# Changing a minibinder against a TetR-family regulator

The binder covers a mostly helical surface of a TetR-family transcriptional regulator from Eubacteriales, where aromatic and other nonpolar side chains lie among charged ones. All structures and binding outcomes here are computed predictions, and none comes from an experiment.

Target sequence: MRKIVGEKKKTQRNRFTRMCMGDALVNIMQQKAYDKISVSDIVKKAGVSRMTYYNYYETKEELVKDYIEEITSLYLEEEKNNLKEKNNIMDYVHILFLIKFFDRYGKFFVTLADAGMYSFIIDAANIIMEKEYKDNYSTSDDADFLKKKTYELYFYSGAMVNVFLQWQKNGKNITPEELAGIITDYRRIS

Starting binder, 64 residues: LEEVFESFINMDPDGMRAIRKAVNDDDKEMLREFAKIAKKHKSARARLALHALADPLGDDDFLD

Predicted complex (target, then binder):
């Protein structure tokens, strides 16, 4: 059976290997412009073979997308394990948890946005919001209702990404608690 | 060893490399110690390490 580049299935078993390459990319981005980072740079830093890289990825952008998806999965897993009430994903407690979780990746996300990959960040935010919304409103059989609700989700995810990135760029000049409070007060008004 | 695990938690490639080395070498004592540390840590990233530490050594993607 021949191997096709980028066709190896992403499983729980190989998740650690994939995270190694993502962590390596993030580390190299501290020292080198994204466009200048080679596959050789990534695999050397990650301690994997070039064959391993090409088993999962054809392009560097695929690695970036996969890494963001893995971070998103870690967030959802931590949220599930650490927040017992799932009734309102837009309340202060959930927003604060989200801000604190993604804060550790803040420089990575700012670097991606500056490198022209803002759409990857938005796509991840939309996936989170869609999953959280479905988990809280999954009793509806009305597909038209759910379709219209997705635009409300896109409104909130876009605002959240913009506010988070600006906060990171401003040197986090207010606390996560203050930021969460501002977000939840604004949402209540609207 | 706790310092190494904490560097993994903080996305330091050296921490990730150390855990990979223990797996690649089938260093059962090191794997056991990392698993103890990971079990005390309540983050999703620690659970990712625990999964890797408990997986059969059939993953040949790693290099030292």
């Amino acid at each position: 059976m021949r191997k096709i580049v980028g066709e190896k299935k992403k499983t729980q078993r190989n998740r650690f290997t994939r995270m190694c390459m993502g962590d390596a990319l993030v580390n190299i981005m501290q020292q080198k412009a994204y466009d200048k980072i080679s596959v050789s740079d990534i695999v050397k830093k990650a301690g994997v073979s070039r064959m391993t890289y090409y088993n999962y990825y054809e392009t560097k952008e695929e690695l970036v997308k996969d890494y963001i998806e893995e971070i998103t999965s870690l967030y959802l897993e931590e949220e599930k394990n650490n927040l017992k009430e799932k009734n309102n994903i837009m309340d202060y407690v959930h927003i604060l948890f989200l801000i604190k979780f993604f804060d550790r990746y803040g420089k990575f996300f700012v670097t991606l946005a500056d490198a022209g990959m803002y759409s990857f960040i938005i796509d991840a935010a939309n996936i989170i919001m869609e999953k959280e919304y479905k988990d809280n409103y999954s009793t509806s059989d009305d597909a038209d209702f759910l379709k219209k609700k997705t635009y409300e989700l896109y409104f909130y995810s876009g605002a959240m990404v913009n506010v988070f990135l600006q906060w990171q760029k401003n040197g986090k000049n207010i606390t996560p608690e203050e930021l969460a409070g501002i977000i939840t007060d604004y949402r209540r008004i609207s | 060893l706790e310092e190494v695990f904490e560097s993994f938690i903080n996305m330091d490639p050296d921490g990730m490399r150390a855990i990979r080395k223990a797996v690649n070498d089938d260093d059962k004592e090191m794997l056991r110690e990392f698993a103890k540390i990971a079990k005390k840590h309540k983050s999703a990233r620690a659970r990712l390490a625990l999964h890797a530490l408990a997986d059969p050594l059939g993953d040949d993607d790693f290099l030292d």

Initially, binder helices 1, 2 and 4 gather around target Phe16, and helix 4 also forms salt bridges to target Arg13, Asp23 and Glu77. Every change is made to the binder, and each candidate is built from and compared with the best design so far.

1. What does Pro56→Ala in helix 4 do? Predicted binding is stronger, and the change is kept. The proline only grazes target Arg13, and alanine makes no lasting contact. The binder shifts, its Arg20 gaining a hydrogen bond to the backbone of target Gly47 while its Met16 leaves target Phe16 and Met19. Alanine suits a helix better than proline, so the benefit may be indirect.

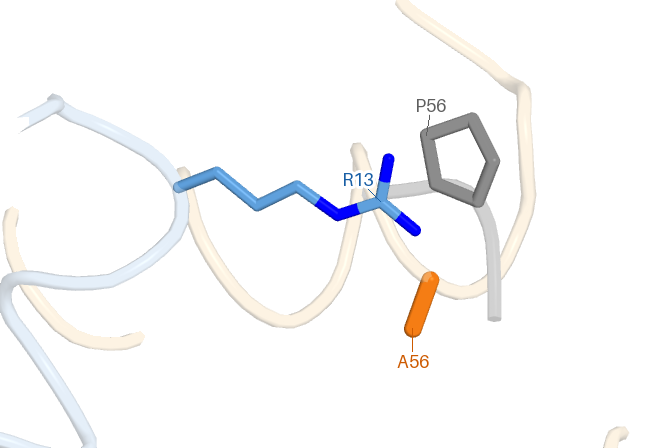
Pro56→Ala near target Arg13, with the old side chain gray, the new one orange and the target blue. In every panel, a dashed line is a polar contact in that particular model; only those that persist from model to model count as bonds in the text.

2. How do Arg20→Asp, Arg45→His and Arg47→Leu fare together? Predicted binding is much weaker, with no reliable placement of the binder. The arginines had, respectively, hydrogen-bonded to the backbone of target Gly47 and paired with target Asp23 and Glu77. Losing these polar links is a plausible cause, but the changes cannot be judged separately.

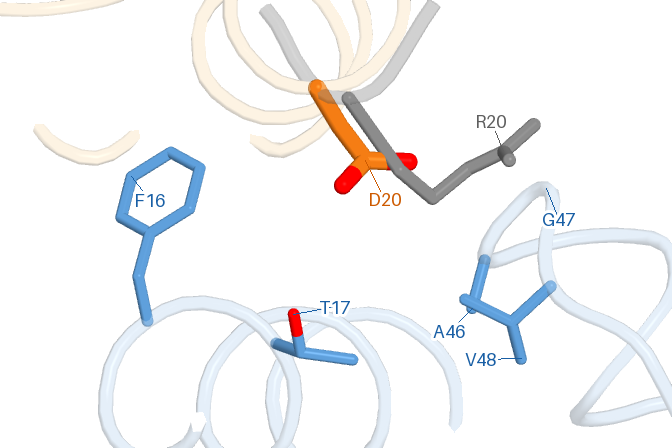
Arg20→Asp with target Phe16, Thr17, Ala46, Gly47 and Val48.

3. What follows from Arg17→Asp with Ala52→Leu? The candidate's predicted binding is far weaker, and its position is uncertain. Binder Arg17 in helix 2 had rested against target Gly47, and Ala52 in helix 4 against target Phe16. Aspartate may lack the reach, or leucine may crowd the ring.

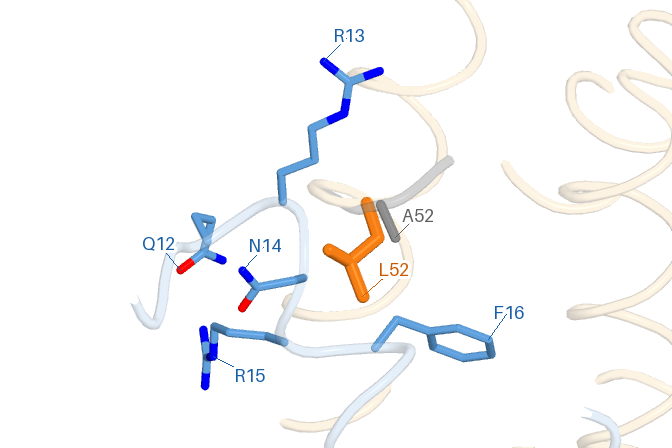
Ala52→Leu, overlaid on the earlier pose, beside target Arg13, Arg15 and Phe16.

4. What about Met11→Tyr with Arg17→Glu? Predicted binding is weaker, and no dependable arrangement emerges. Flexible Met11, in a binder loop, had lain against target Tyr105, where a rigid ring may fit less well. Reversing the charge of binder Arg17, beside target Gly47, could equally be responsible.

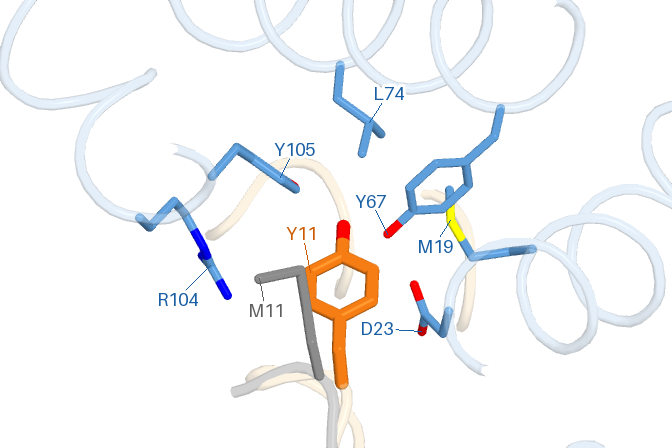
Met11→Tyr, overlaid on the earlier pose, near target Asp23, Arg104 and Tyr105.

5. How does the binder respond to Arg20→Leu with Asp55→Glu? Its predicted binding becomes much weaker, and it cannot be placed with confidence. Leucine cannot make the arginine's hydrogen bond to target Gly47, whereas glutamate retains the charge that paired with target Arg13. That casts suspicion on binder position 20, at least in this design.

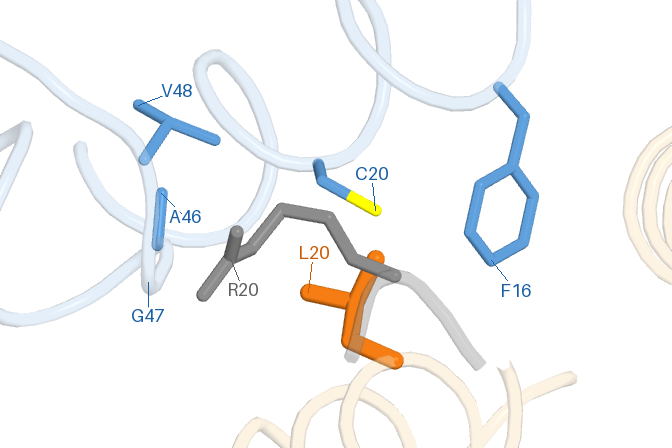
Arg20→Leu with target Phe16, Cys20, Gly47 and Val48.

6. What happens with Phe8→Met and Ala44→Val? Predicted binding is far weaker, without a trustworthy pose. Binder Phe8 in helix 1 had met target Phe16. Ala44 in helix 4 had nestled against target Leu74, Glu77 and Glu78, its backbone hydrogen-bonding to the last. Either the lost aromatic contact or valine's branching in a close fit might explain the result.

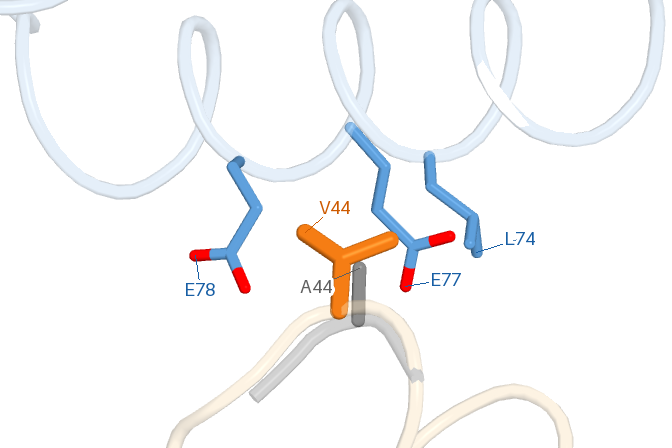
Ala44→Val, overlaid on the earlier pose, beside target Leu74, Glu77 and Glu78.

7. What is the effect of Pro13→Val in helix 2? It gives stronger predicted binding and is carried forward. Valine touches target Asn27 and Lys45 just as proline does, while binder Arg20 gains contact with target Phe16. A small adjustment of the helix may be what helps.

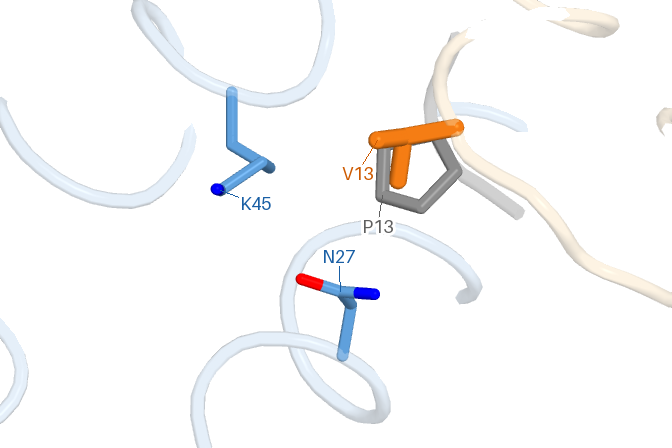
Pro13→Val beside target Asn27 and Lys45.

8. How do Asn10→Gly, Arg47→Glu and Asp55→Asn combine? They leave predicted binding much weaker. The binder loses its salt bridges from position 47 to target Glu77 and from 55 to target Arg13. Its Asn10 had only brushed target Arg104, but neighboring Ile9 loses a backbone hydrogen bond to that residue. Repulsion between the new glutamate and target Glu77 may contribute.

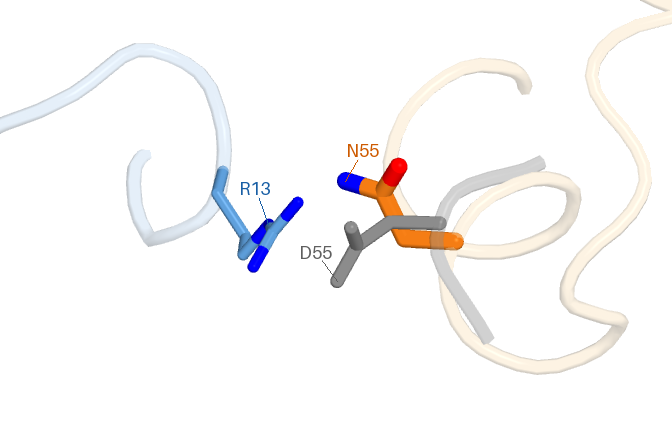
Asp55→Asn beside target Arg13.

9. What does Asp55→Glu do alone? Predicted binding is essentially unchanged, so aspartate stays. The longer acid preserves the salt bridge with target Arg13, though binder Arg20 loses a hydrogen bond to target Thr17. This supports suspecting the leucine in candidate 5.

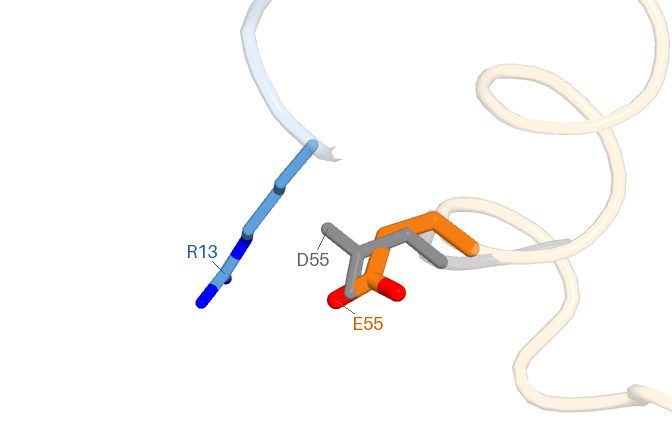
Asp55→Glu beside target Arg13.

10. What comes of Leu48→Asp with His51→Thr, both in helix 4? Predicted binding is far weaker, and the binder has no settled position. Leucine had fitted among target Arg15, Phe16, Met19 and Glu70, while histidine touched target Gln12. Burying a charge against the phenylalanine and methionine is probably costly, although threonine may share the blame.

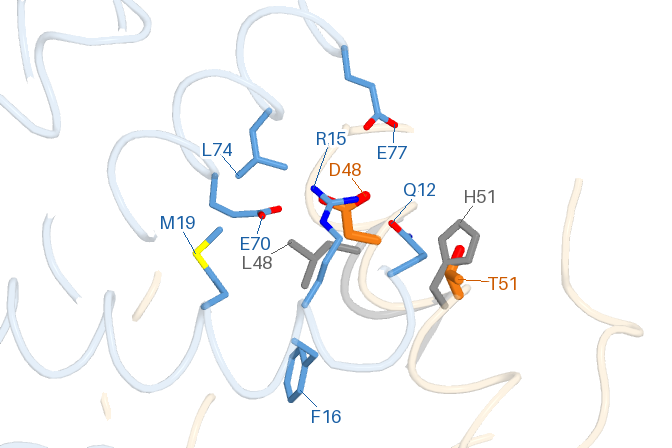
Leu48→Asp and His51→Thr, overlaid on the earlier pose, near target Gln12, Arg15, Phe16 and Met19.

11. How does Leu48→Tyr fare? The result is much weaker predicted binding. Tyrosine leaves target Arg15 and Phe16 and reaches target Tyr67 and Leu74. The whole binder moves, making some new contacts but losing its hydrogen bond to target Arg104 and its contact with target Tyr105. The ring seems not to fit the space leucine fills.

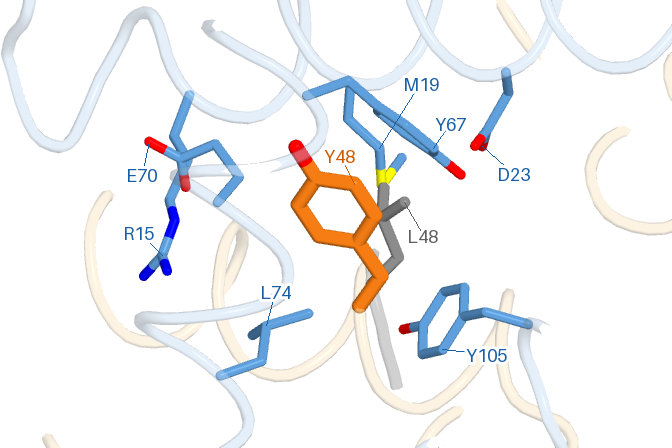
Leu48→Tyr, with the old binder overlaid on the new pose, near target Met19, Tyr67, Glu70 and Leu74.

12. What does Ser43→Asn, in the loop before helix 4, do? Predicted binding stays about level, and serine is retained. Both small polar residues merely skim target Glu78, suggesting that little depends on this edge contact.

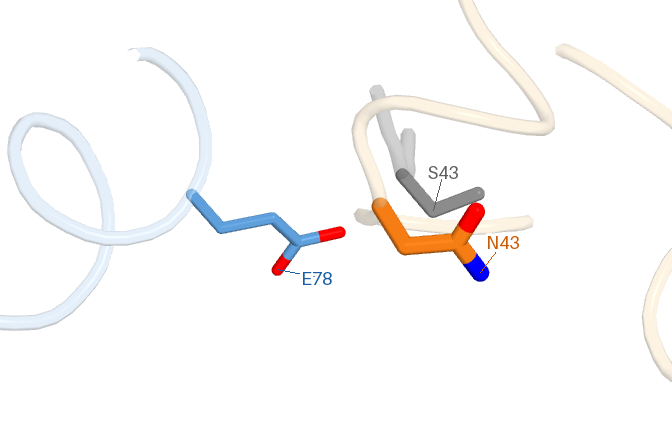
Ser43→Asn beside target Glu78.

13. And Leu48→Phe? Predicted binding is far weaker, with no credible pose. Phenylalanine lacks tyrosine's hydroxyl, so that group alone cannot explain why rings do poorly here. The site by target Phe16 and Met19 appears to prefer leucine's size and shape.

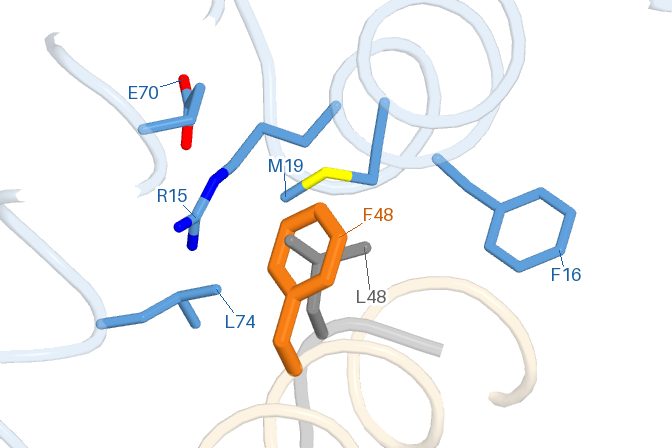
Leu48→Phe among target Arg15, Phe16, Met19, Glu70 and Leu74.

14. What follows from Met16→Gly with Lys36→Arg? Predicted binding is stronger, and both are kept. The methionine in helix 2 had leaned on target Cys20 and Ala46, whereas glycine only brushes target Phe16 and Cys20. Binder Val13 now reaches target Ala24, so removing bulk may let the helix sit closer. Binder position 36 in helix 3 has no lasting target contact either way, but an indirect contribution remains possible.

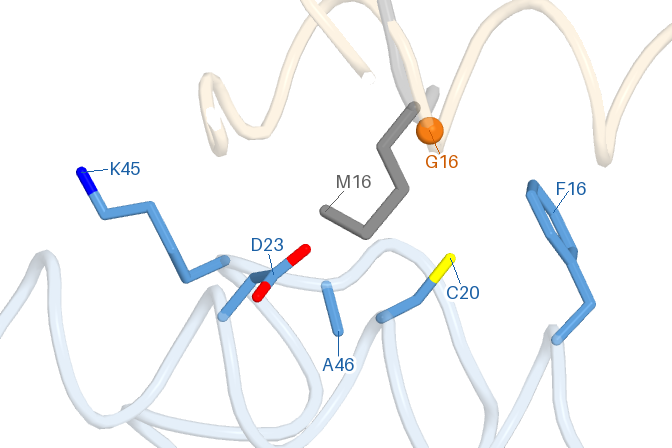
Met16→Gly near target Phe16, Cys20 and Ala46.

15. What is the effect of Asp55→Gln? There is little difference in predicted binding, and aspartate stays. Glutamine still lies against target Arg13 but forms no salt bridge, and binder His51 loses a hydrogen bond to target Gln12. The charge at binder position 55 therefore seems dispensable here.

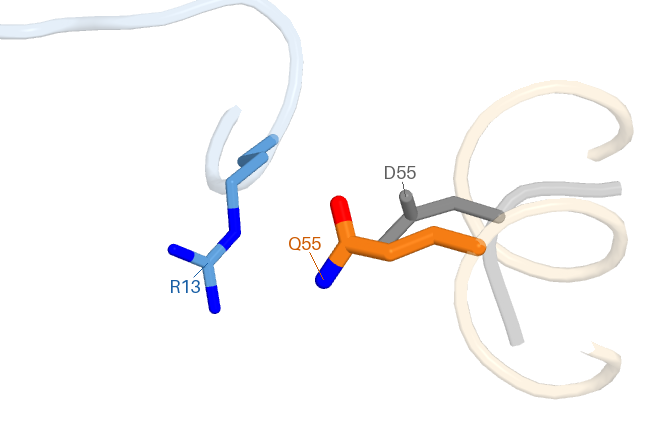
Asp55→Gln beside target Arg13.

16. How do Val13→Pro, Gly16→Met and Ala49→Val fare together? They make predicted binding much weaker. Proline loses the contact with target Ala24, methionine meets target Cys20 and Asp23, and valine touches target Phe16 as alanine did. Undoing earlier changes in helix 2 may account for this, though a branched residue in helix 4 could also hurt.

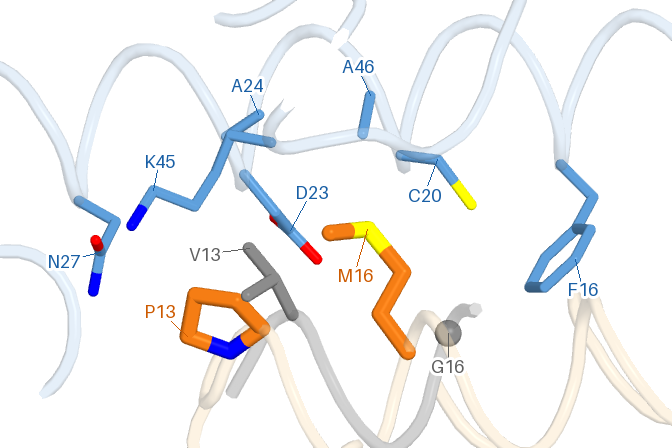
Val13→Pro and Gly16→Met near target Cys20, Asp23, Ala24, Asn27 and Lys45.

17. What about Arg17→Trp with Ala52→Thr? Predicted binding is far weaker, and the binder's placement is unresolved. The arginine had hydrogen-bonded to the backbone of target Lys45 and lain along target Ala46 and Gly47, a role a bulky ring may not fill. Threonine also adds a polar branch beside target Phe16, so either change could matter.

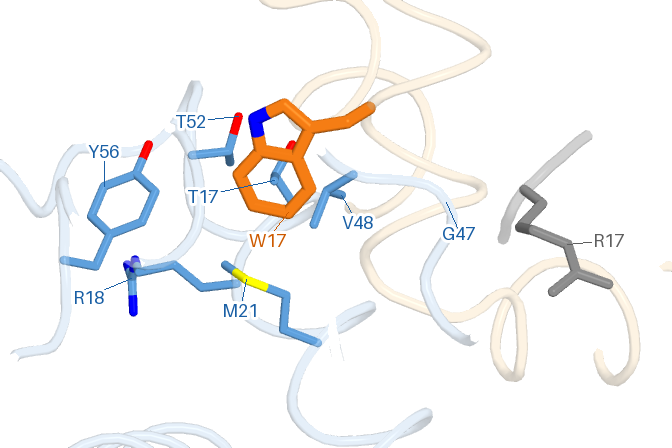
Arg17→Trp, overlaid on the earlier pose, near target Thr17, Gly47 and Val48.

18. What happens with Arg20→Leu, Ala49→Leu and Asp55→Glu? Predicted binding is stronger, and all are kept. Both leucines touch target Phe16, though binder position 20 gives up its contacts with target Cys20, Gly47 and Val48. Glutamate keeps the salt bridge to target Arg13 and adds hydrogen bonds to target Thr11 and the backbone of target Gln12 and Arg13. Two of these changes fared badly in candidate 5, so Leu49 or the intervening changes probably alter their fit. No single change can take the credit.

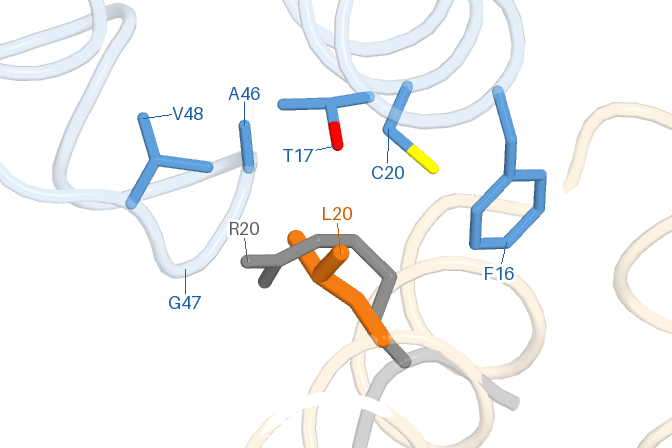
Arg20→Leu with target Phe16, Thr17, Cys20 and Gly47.

Candidate 18 is the best design overall, with a confidently modelled interface and much stronger predicted binding than the start. It carries Pro13→Val, Met16→Gly, Arg20→Leu, Lys36→Arg, Ala49→Leu, Asp55→Glu and Pro56→Ala.

Final binder: LEEVFESFINMDVDGGRAILKAVNDDDKEMLREFARIAKKHKSARARLLLHALAEALGDDDFLD

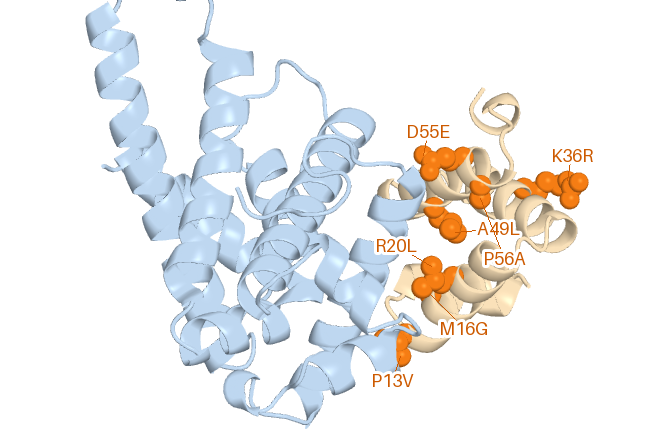
The final complex, with the target pale blue, the binder pale orange and side chains that differ from the start as orange spheres.

The predictions favor a nonpolar enclosure for target Phe16, built from binder Phe8, Ile19, Leu20, Leu48, Leu49 and Ala52. The clearest preference is for leucine at binder position 48, where aromatic rings should be avoided. They also favor valine at binder position 13 against target Ala24, Asn27 and Lys45, glycine at 16 (introduced alongside Arg36), and alanine over proline at 56.

Around this core, the favored designs keep binder Arg17 against the backbone of target Lys45, Arg45 paired with target Asp23, and Arg47 paired with target Glu77. Binder position 55, facing target Arg13, accepts aspartate, glutamate or glutamine, with glutamate in the best combination. Replacing those arginines, enlarging binder Ala44 or Ala52, or putting an acid at 48 all accompany weaker predicted binding, although only in combined changes. Leucine at binder position 20 is favored only in the company of the other final changes.